The target is a hemerythrin domain-containing protein from a Peptococcaceae bacterium.

Target sequence: MIKALLQPELVVNNSELIRKNLSKLMGKLTVHLAAEDEVLYPELLRHDDGKVVQTAQKYLQELGDIKERFSAYCSKWAVAPLIKNKPEEFIKETVELFRTLGKRIDLEEKELYRLADSL

Starting minibinder: SSEELLDMFESFERKLEEGKKRRKERARKSSNPRLKFLSRLLAKITEKAIEEISEMIKILFPN

Computed backbone of the complex, before any changes:
């Protein structure tokens, strides 16, 4: 079995295609985060059960931190043509960001939307 | 490392696929109109994000 390995040359040689695709992906994720801010959290914060409200406030604070990291990442890698110059840094920061986003998706599916279902 | 990046994108794509399925289920079951709408919106956004992740994997790991 041959594992697919990322070659630094592929990142450099395809840096604009990567950036454009990344920009599209980050745009979709931006809309996701906005929908949580605009729809989900206002509904949870109006809940009669104070425990639900406390939990929602905690998750909303964590979302703010994620949004800041997400925005900084986008400005650095999705807007500016920096990937070609710093492919190793791109790889490292991308793994770190998507690890954080993955944990957020787990939270949404296991806990946050279960709270929302109680509305 | 590049192995970590591939593993992370594949894991992220799997999480998005599972999330899409659950959001469609919630859209069917929910009696709250605003949350029903949210679930439908998020399922559509997730489907598009899955397409972008799949394309990113093809670009970065073309075999």
């Amino acid at each position: 079995m041959i594992k697919a390995l990322l070659q630094p040359e592929l990142v450099v040689n395809n840096s604009e295609l990567i950036r454009k695709n990344l920009s599209k992906l980050m745009g979709k994720l931006t809309v996701h985060l906005a929908a949580e801010d605009e729809v989900l959290y206002p509904e949870l914060l109006r809940h009669d059960d104070g425990k639900v409200v406390q939990t929602a406030q905690k998750y909303l604070q964590e979302l703010g931190d994620i949004k800041e990291r997400f925005s900084a990442y986008c400005s650095k890698w999705a807007v500016a043509p920096l990937i070609k110059n710093k492919p190793e840094e791109f790889i490292k920061e991308t793994v770190e960001l998507f690890r954080t986003l993955g944990k957020r998706i787990d939270l949404e599916e296991k806990e946050l939307y279960r709270l929302a279902d109680s509305l | 490392s590049s192995e970590e990046l591939l593993d992370m994108f594949e894991s992220f794509e799997r999480k998005l696929e599972e999330g899409k399925k659950r959001r469609k289920e919630r859209a069917r079951k929910s009696s709250n109109p605003r949350l029903k709408f949210l679930s439908r919106l998020l399922a559509k956004i997730t489907e598009k994000a899955i397409e972008e992740i799949s394309e990113m994997i093809k670009i970065l790991f073309p075999n």

All structures here were modelled, and every verdict rests on a computed assessment of the interface rather than a measured affinity.

The first trial made the swaps Ile45Trp and Leu60Tyr in the binder's second helix. Ile45 had rested against the target's Lys28 and Val31, and Leu60 against its Leu6 and Ile18. Predicted binding was much weaker, so the starting design remained the template. Trp45 kept only Val31, Tyr60 met Leu5 and Ile18, and binder Glu52 lost its hydrogen bond to target Asn21. One or both rings may have been too bulky.

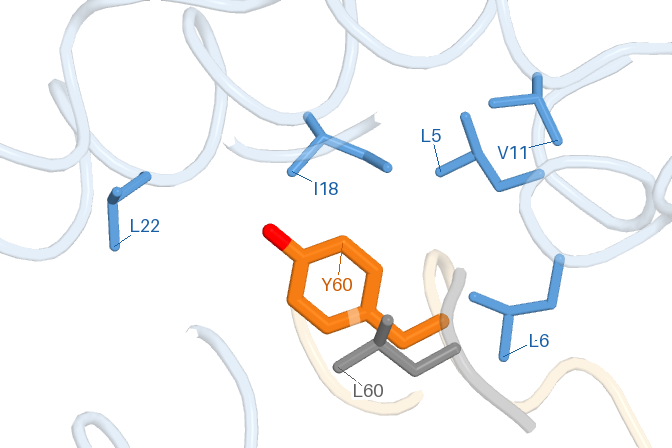
Leu60Tyr near target Leu5, Leu6 and Ile18, with the old side chain gray, the new one orange and target residues blue. Dashes in these pictures mark polar contacts in a single prediction; the discussion ignores those that don't recur across predictions.

Ala49Val and Leu60Met altered an alanine that grazed target Leu25 and Lys28, and the leucine beside Leu6 and Ile18. Predicted binding was essentially unchanged. Val49 reached Lys28 and Leu29, and Met60 added Phe90, but contacts lost elsewhere may have offset these gains.

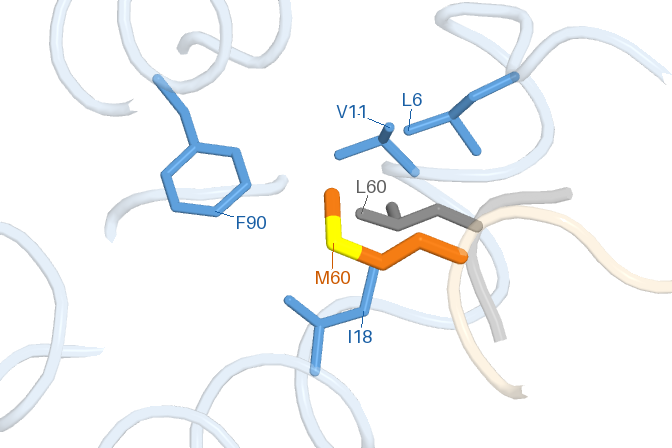
Leu60Met among target Leu6, Ile18 and Phe90.

Leu6Ile came with Pro62Gly. Binder Leu6 had only brushed target Ala4, while Pro62, near the chain's end, lay against Leu10. The pair was computed to be neutral. Ile6 made no lasting contact and Gly62 scarcely reached Leu10, suggesting that both positions were peripheral.

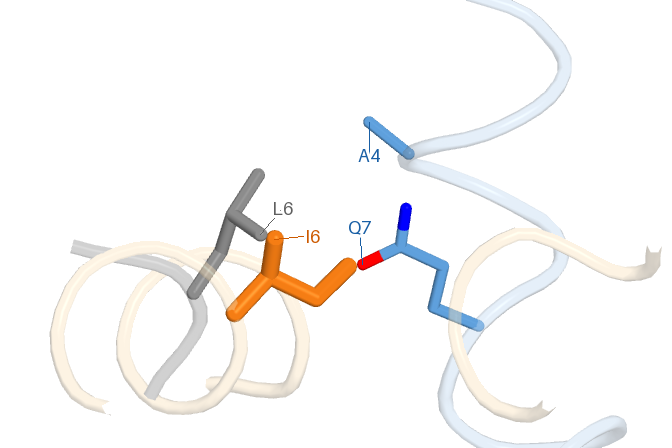
Leu6Ile near target Ala4 and Gln7.

Arg34Ala removed a salt bridge to target Glu43, while Ile45Val shortened the side chain against Lys28 and Val31. The prediction hardly moved. Ala34 still touched Glu43 and Val45 kept both partners, so the bridge appeared dispensable and a smaller branched residue sufficient.

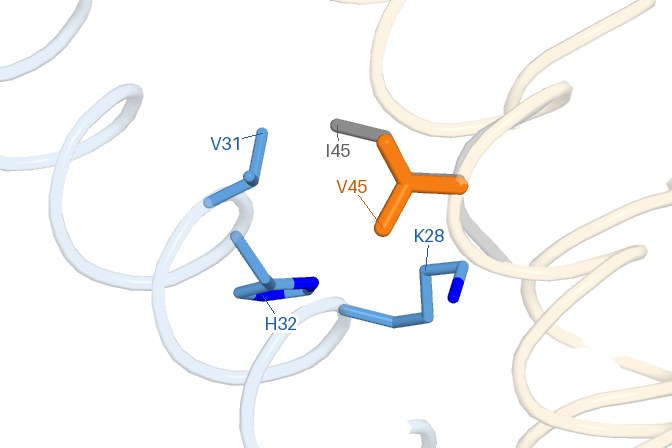
Ile45Val beside target Lys28, Val31 and His32.

The next trial joined Leu16Ser, in the first helix against target Ile105, with Ile59Met, in the second against Leu17, Ile18 and Asn21. This was computed to be strongly unfavorable, and no reliable bound arrangement emerged. Serine may have weakened the hydrophobic face or the helix itself, though its effect could not be separated from methionine's.

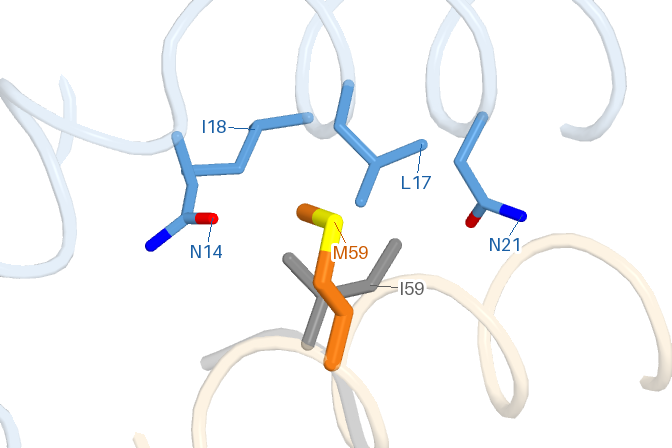
Ile59Met, overlaid on the template's pose, by target Leu17, Ile18 and Asn21.

Glu3Phe and Phe9Tyr changed first-helix residues that touched target Leu5, and Thr94 and Phe98, respectively. Predicted binding stayed level. Phe3 shifted to target Lys3, and Tyr9 kept only Phe98. Preserving the aromatic pairing was probably enough.

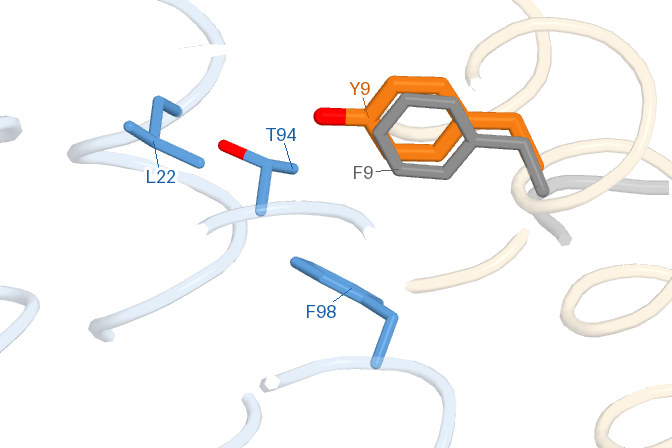
Phe9Tyr beside target Thr94 and Phe98.

Arg34Asn again replaced the salt-bridge partner of target Glu43, this time with Leu41Val, at a residue that skimmed Ala35. There was little computed difference. Asn34 hydrogen-bonded to Glu43 and Val41 had no persistent contact, further evidence that position 34 needed no charge.

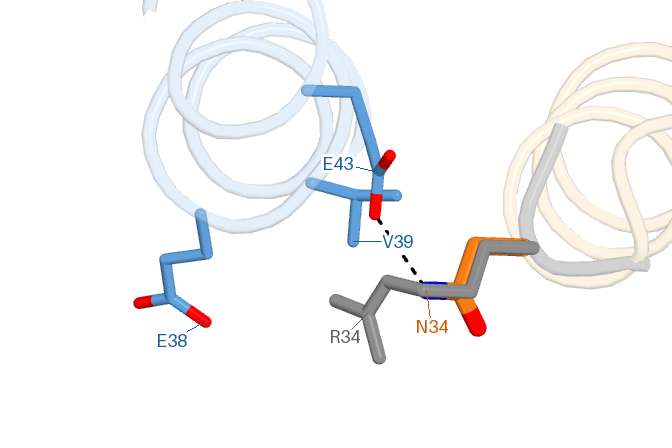
Arg34Asn near target Val39 and Glu43.

Glu3Phe, at the contact with target Leu5, was then paired with Ile59Asn, which faced Leu17, Ile18 and Asn21. Predicted binding was about the same. Phe3 again met Lys3, and Asn59 retained only Leu17. This tolerance of a polar residue at 59 made Leu16Ser the likelier, though unproven, cause of the earlier loss.

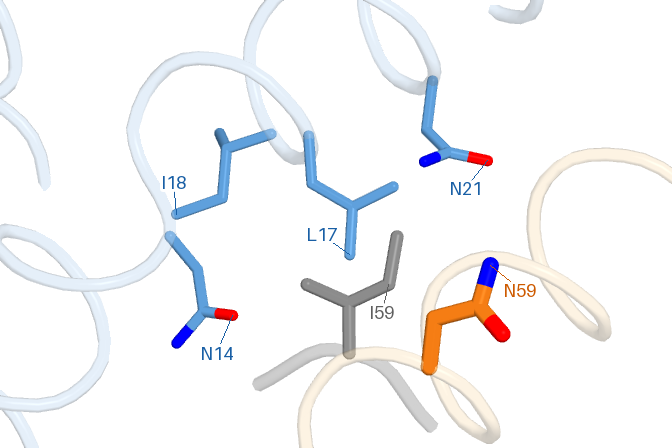
Ile59Asn facing target Leu17, Ile18 and Asn21.

Lys15Val and Met56Leu changed both helices. Lys15 had touched target Gly102 and formed a salt bridge with Asp106, while Met56 lay against Ile18, Asn21 and Leu22. Predicted binding was stronger, and this design became the template. Val15 gave up the bridge but added Ile105, and Leu56 kept methionine's partners. Less flexible hydrophobic side chains may have suited these sites, although neither swap was tested alone.

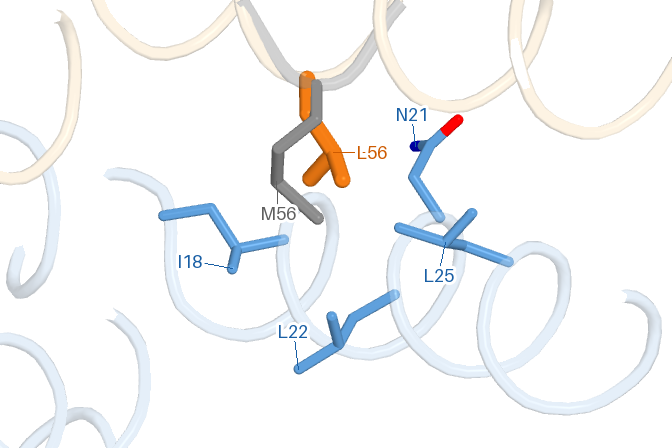
Met56Leu among target Ile18, Asn21 and Leu22.

Glu3Lys reversed a charge that lightly contacted target Ala4, Leu5 and Gln7. With it came Arg34Ala, where arginine had bridged to Glu43 but also sat near the positive Arg46. The computed effect was negligible. Lys3 found no regular partner, and Ala34 touched Glu43. Removing attraction and repulsion together may have evened out.

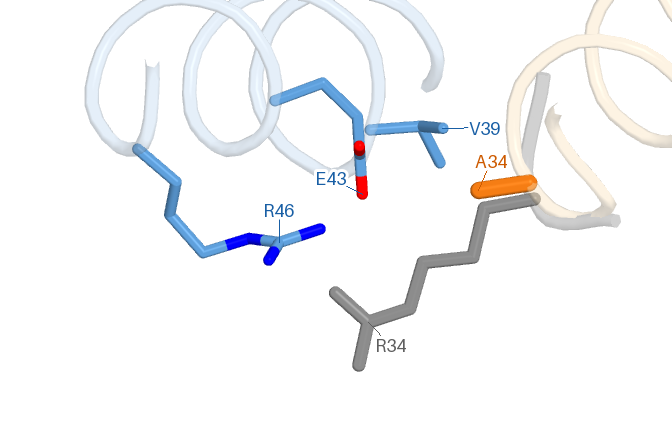
Arg34Ala near target Glu43 and Arg46.

Ala49Leu and Glu52Tyr enlarged second-helix neighbors, the alanine just reaching target Leu25 and Lys28, the glutamate lying along Lys24 and Leu25. Predicted binding held steady. Leu49 engaged Leu25, Lys28 and Leu29, and Tyr52 added Lys28. However, binder Phe12 lost Leu29 and Val15 lost Gly102, so the added bulk may simply have redistributed the packing.

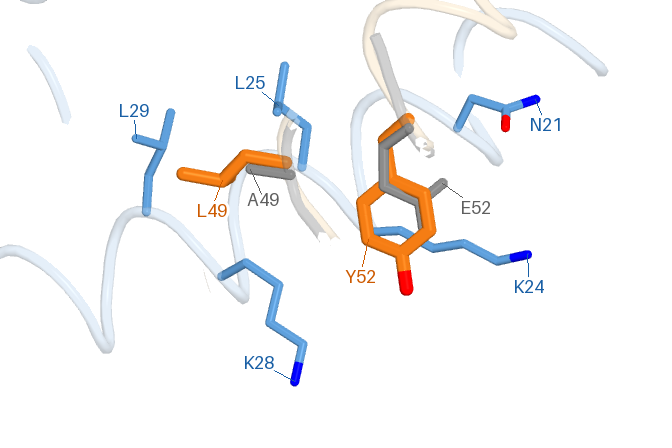
Glu52Tyr and Ala49Leu by target Lys24, Leu25, Lys28 and Leu29.

Gly19Ala was combined with Leu35Ile. The glycine, within the first helix, had hardly reached target Glu109, while Leu35 touched Glu43, Ala116 and Asp117. The combination was computed to be favorable, and both swaps entered the template. Ala19 settled against Glu109, and Ile35 kept Glu43 and Ala116. Alanine plausibly filled a small gap and steadied the helix, though isoleucine may also have contributed.

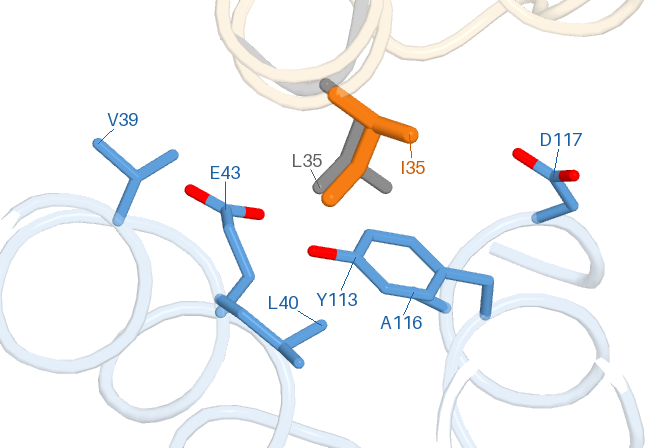
Leu35Ile near target Glu43, Ala116 and Asp117.

Arg22Ile replaced a residue that touched target Glu109 and Lys110 and hydrogen-bonded to the Glu109 backbone, and Glu52Asp shortened the acid beside Lys24 and Leu25. Predicted binding was comparable to the template's. Ile22 still touched Glu109, while Asp52 gained a salt bridge to Lys28 and a hydrogen bond to the Leu25 backbone. The polar gains and losses may have cancelled.

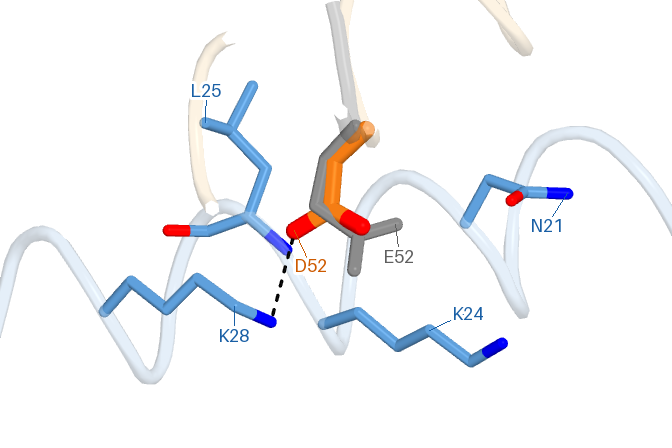
Glu52Asp beside target Lys24, Leu25 and Lys28.

Ala19Arg and Leu42Gln put polar side chains where alanine had met target Glu109 and leucine had met His32. Predicted binding became far weaker. Arg19 bridged to Glu36, Glu108 and Glu109 and hydrogen-bonded to His32, while Gln42 left His32 to bond with Glu36. Binder Arg26 lost its own bridge to Glu109. The new bonds may not have repaid crowding, the burial of polar groups or the loss of leucine's packing.

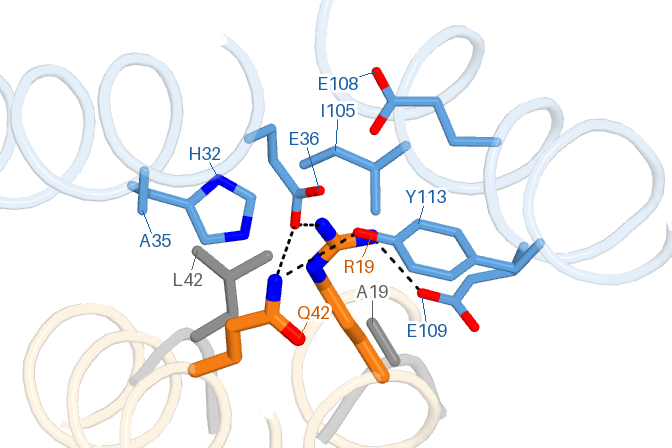
Ala19Arg and Leu42Gln among target His32, Glu36, Glu108 and Glu109.

Met8Glu changed a residue lying across target Thr94, Val95 and Phe98, and Ile53Val trimmed one against Leu25. Binding was predicted to be stronger, and the template took both swaps. Glu8 stayed on Val95 and formed a salt bridge with Arg99, while Val53 retained Leu25. Charge pairing at the edge of the hydrophobic patch was a plausible reason, though the valine's share was unknown.

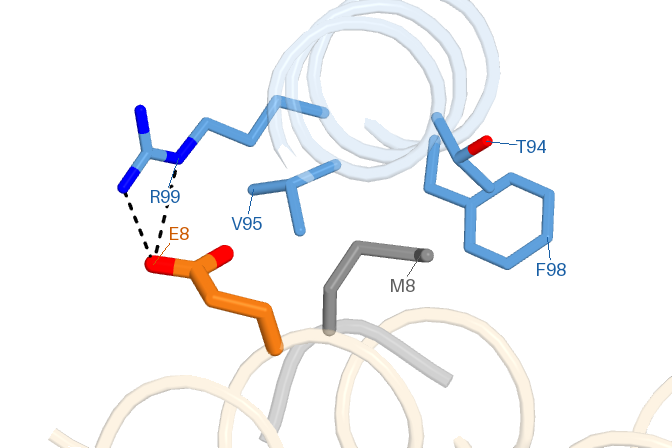
Met8Glu near target Val95, Phe98 and Arg99.

Ala19Leu, facing target Glu109, was tried with Asn32Leu, at a residue in the loop between the helices that hydrogen-bonded to Glu43. The computed effect was sharply unfavorable, and the binder could not be placed with confidence. As with arginine, position 19 may have lacked room, but losing the loop's hydrogen bond could also have mattered.

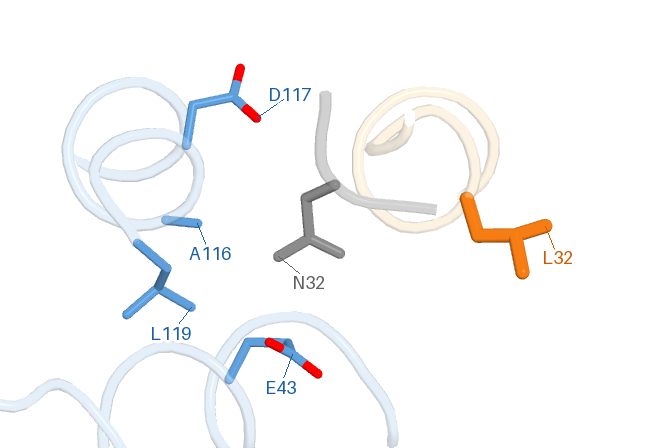
Asn32Leu, overlaid on the template's pose, near target Glu43 and Asp117.

Leu5Glu altered the binder's contact with target Gln7 and Ile91, alongside Ile45Val at Lys28 and Val31. No clear change in predicted binding followed. Glu5 touched Ile91 and Val95, and Val45 kept only Lys28. Near the helix end, glutamate could probably pack through its carbon chain while leaving its charge exposed.

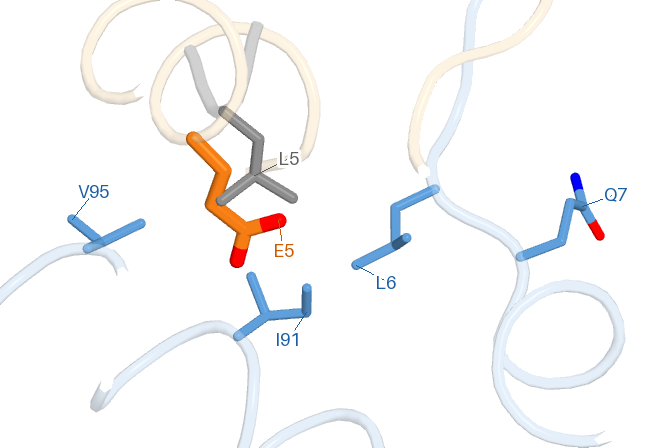
Leu5Glu beside target Gln7, Ile91 and Val95.

Leu41Phe enlarged a residue that grazed target Ala35, and Leu60Ile replaced one with a backbone hydrogen bond to Gln7. The pair was computed to make little difference. Phe41 reached Val31 and Ala35, and Ile60 met Ile18 and Ile91, but the binder's contacts with Gln7 were lost, perhaps an even exchange.

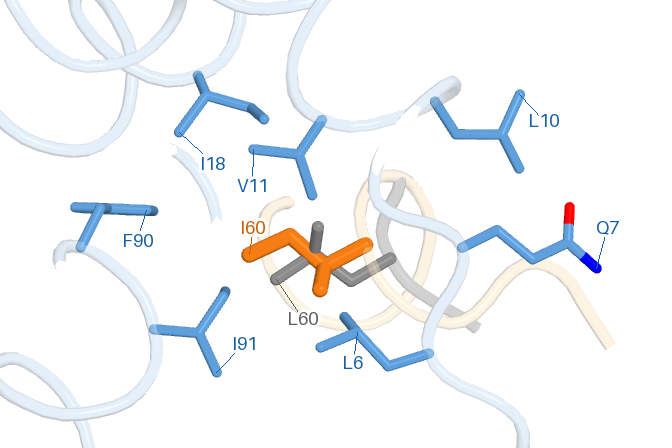
Leu60Ile among target Gln7, Ile18 and Ile91.

The best design carried Met8Glu, Lys15Val, Gly19Ala, Leu35Ile, Ile53Val and Met56Leu. Its interface was modelled with confidence, and its predicted binding was much stronger than that of the start.

Final sequence: SSEELLDEFESFERVLEEAKKRRKERARKSSNPRIKFLSRLLAKITEKAIEEVSELIKILFPN

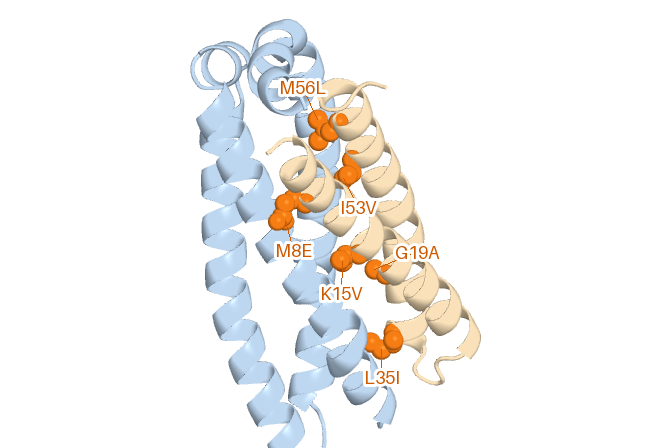
The final complex, with the target pale blue, the binder pale orange and side chains that differ from the start as orange spheres.

The predictions favored two helices with largely hydrophobic faces. On the first, aromatic residues at binder positions 9 and 12 covered target Phe98, and Val15 met Gly102 and Ile105. On the second, aliphatic residues at 35, 38, 42, 45, 53 and 56 ran from target Ala116 and Tyr113 past His32 and Leu25 to Ile18. Polar partners completed the interface: binder Glu8 with target Arg99, Arg23 and Arg26 with Glu109, and Asn32 with Glu43. Some of these, including Phe12 and Leu38, were never varied, while positions 3, 34, 49 and 52 tolerated varied replacements.

Because swaps came in pairs, the cautions remain inferences. The predictions favored alanine over large residues at 19, and argued against bulky rings at 45 and 60 together, polar replacements for Leu16 or Leu42, and a hydrophobic replacement for Asn32. Compact side chains that preserved the existing fit generally fared better in the models than large ones that added contacts.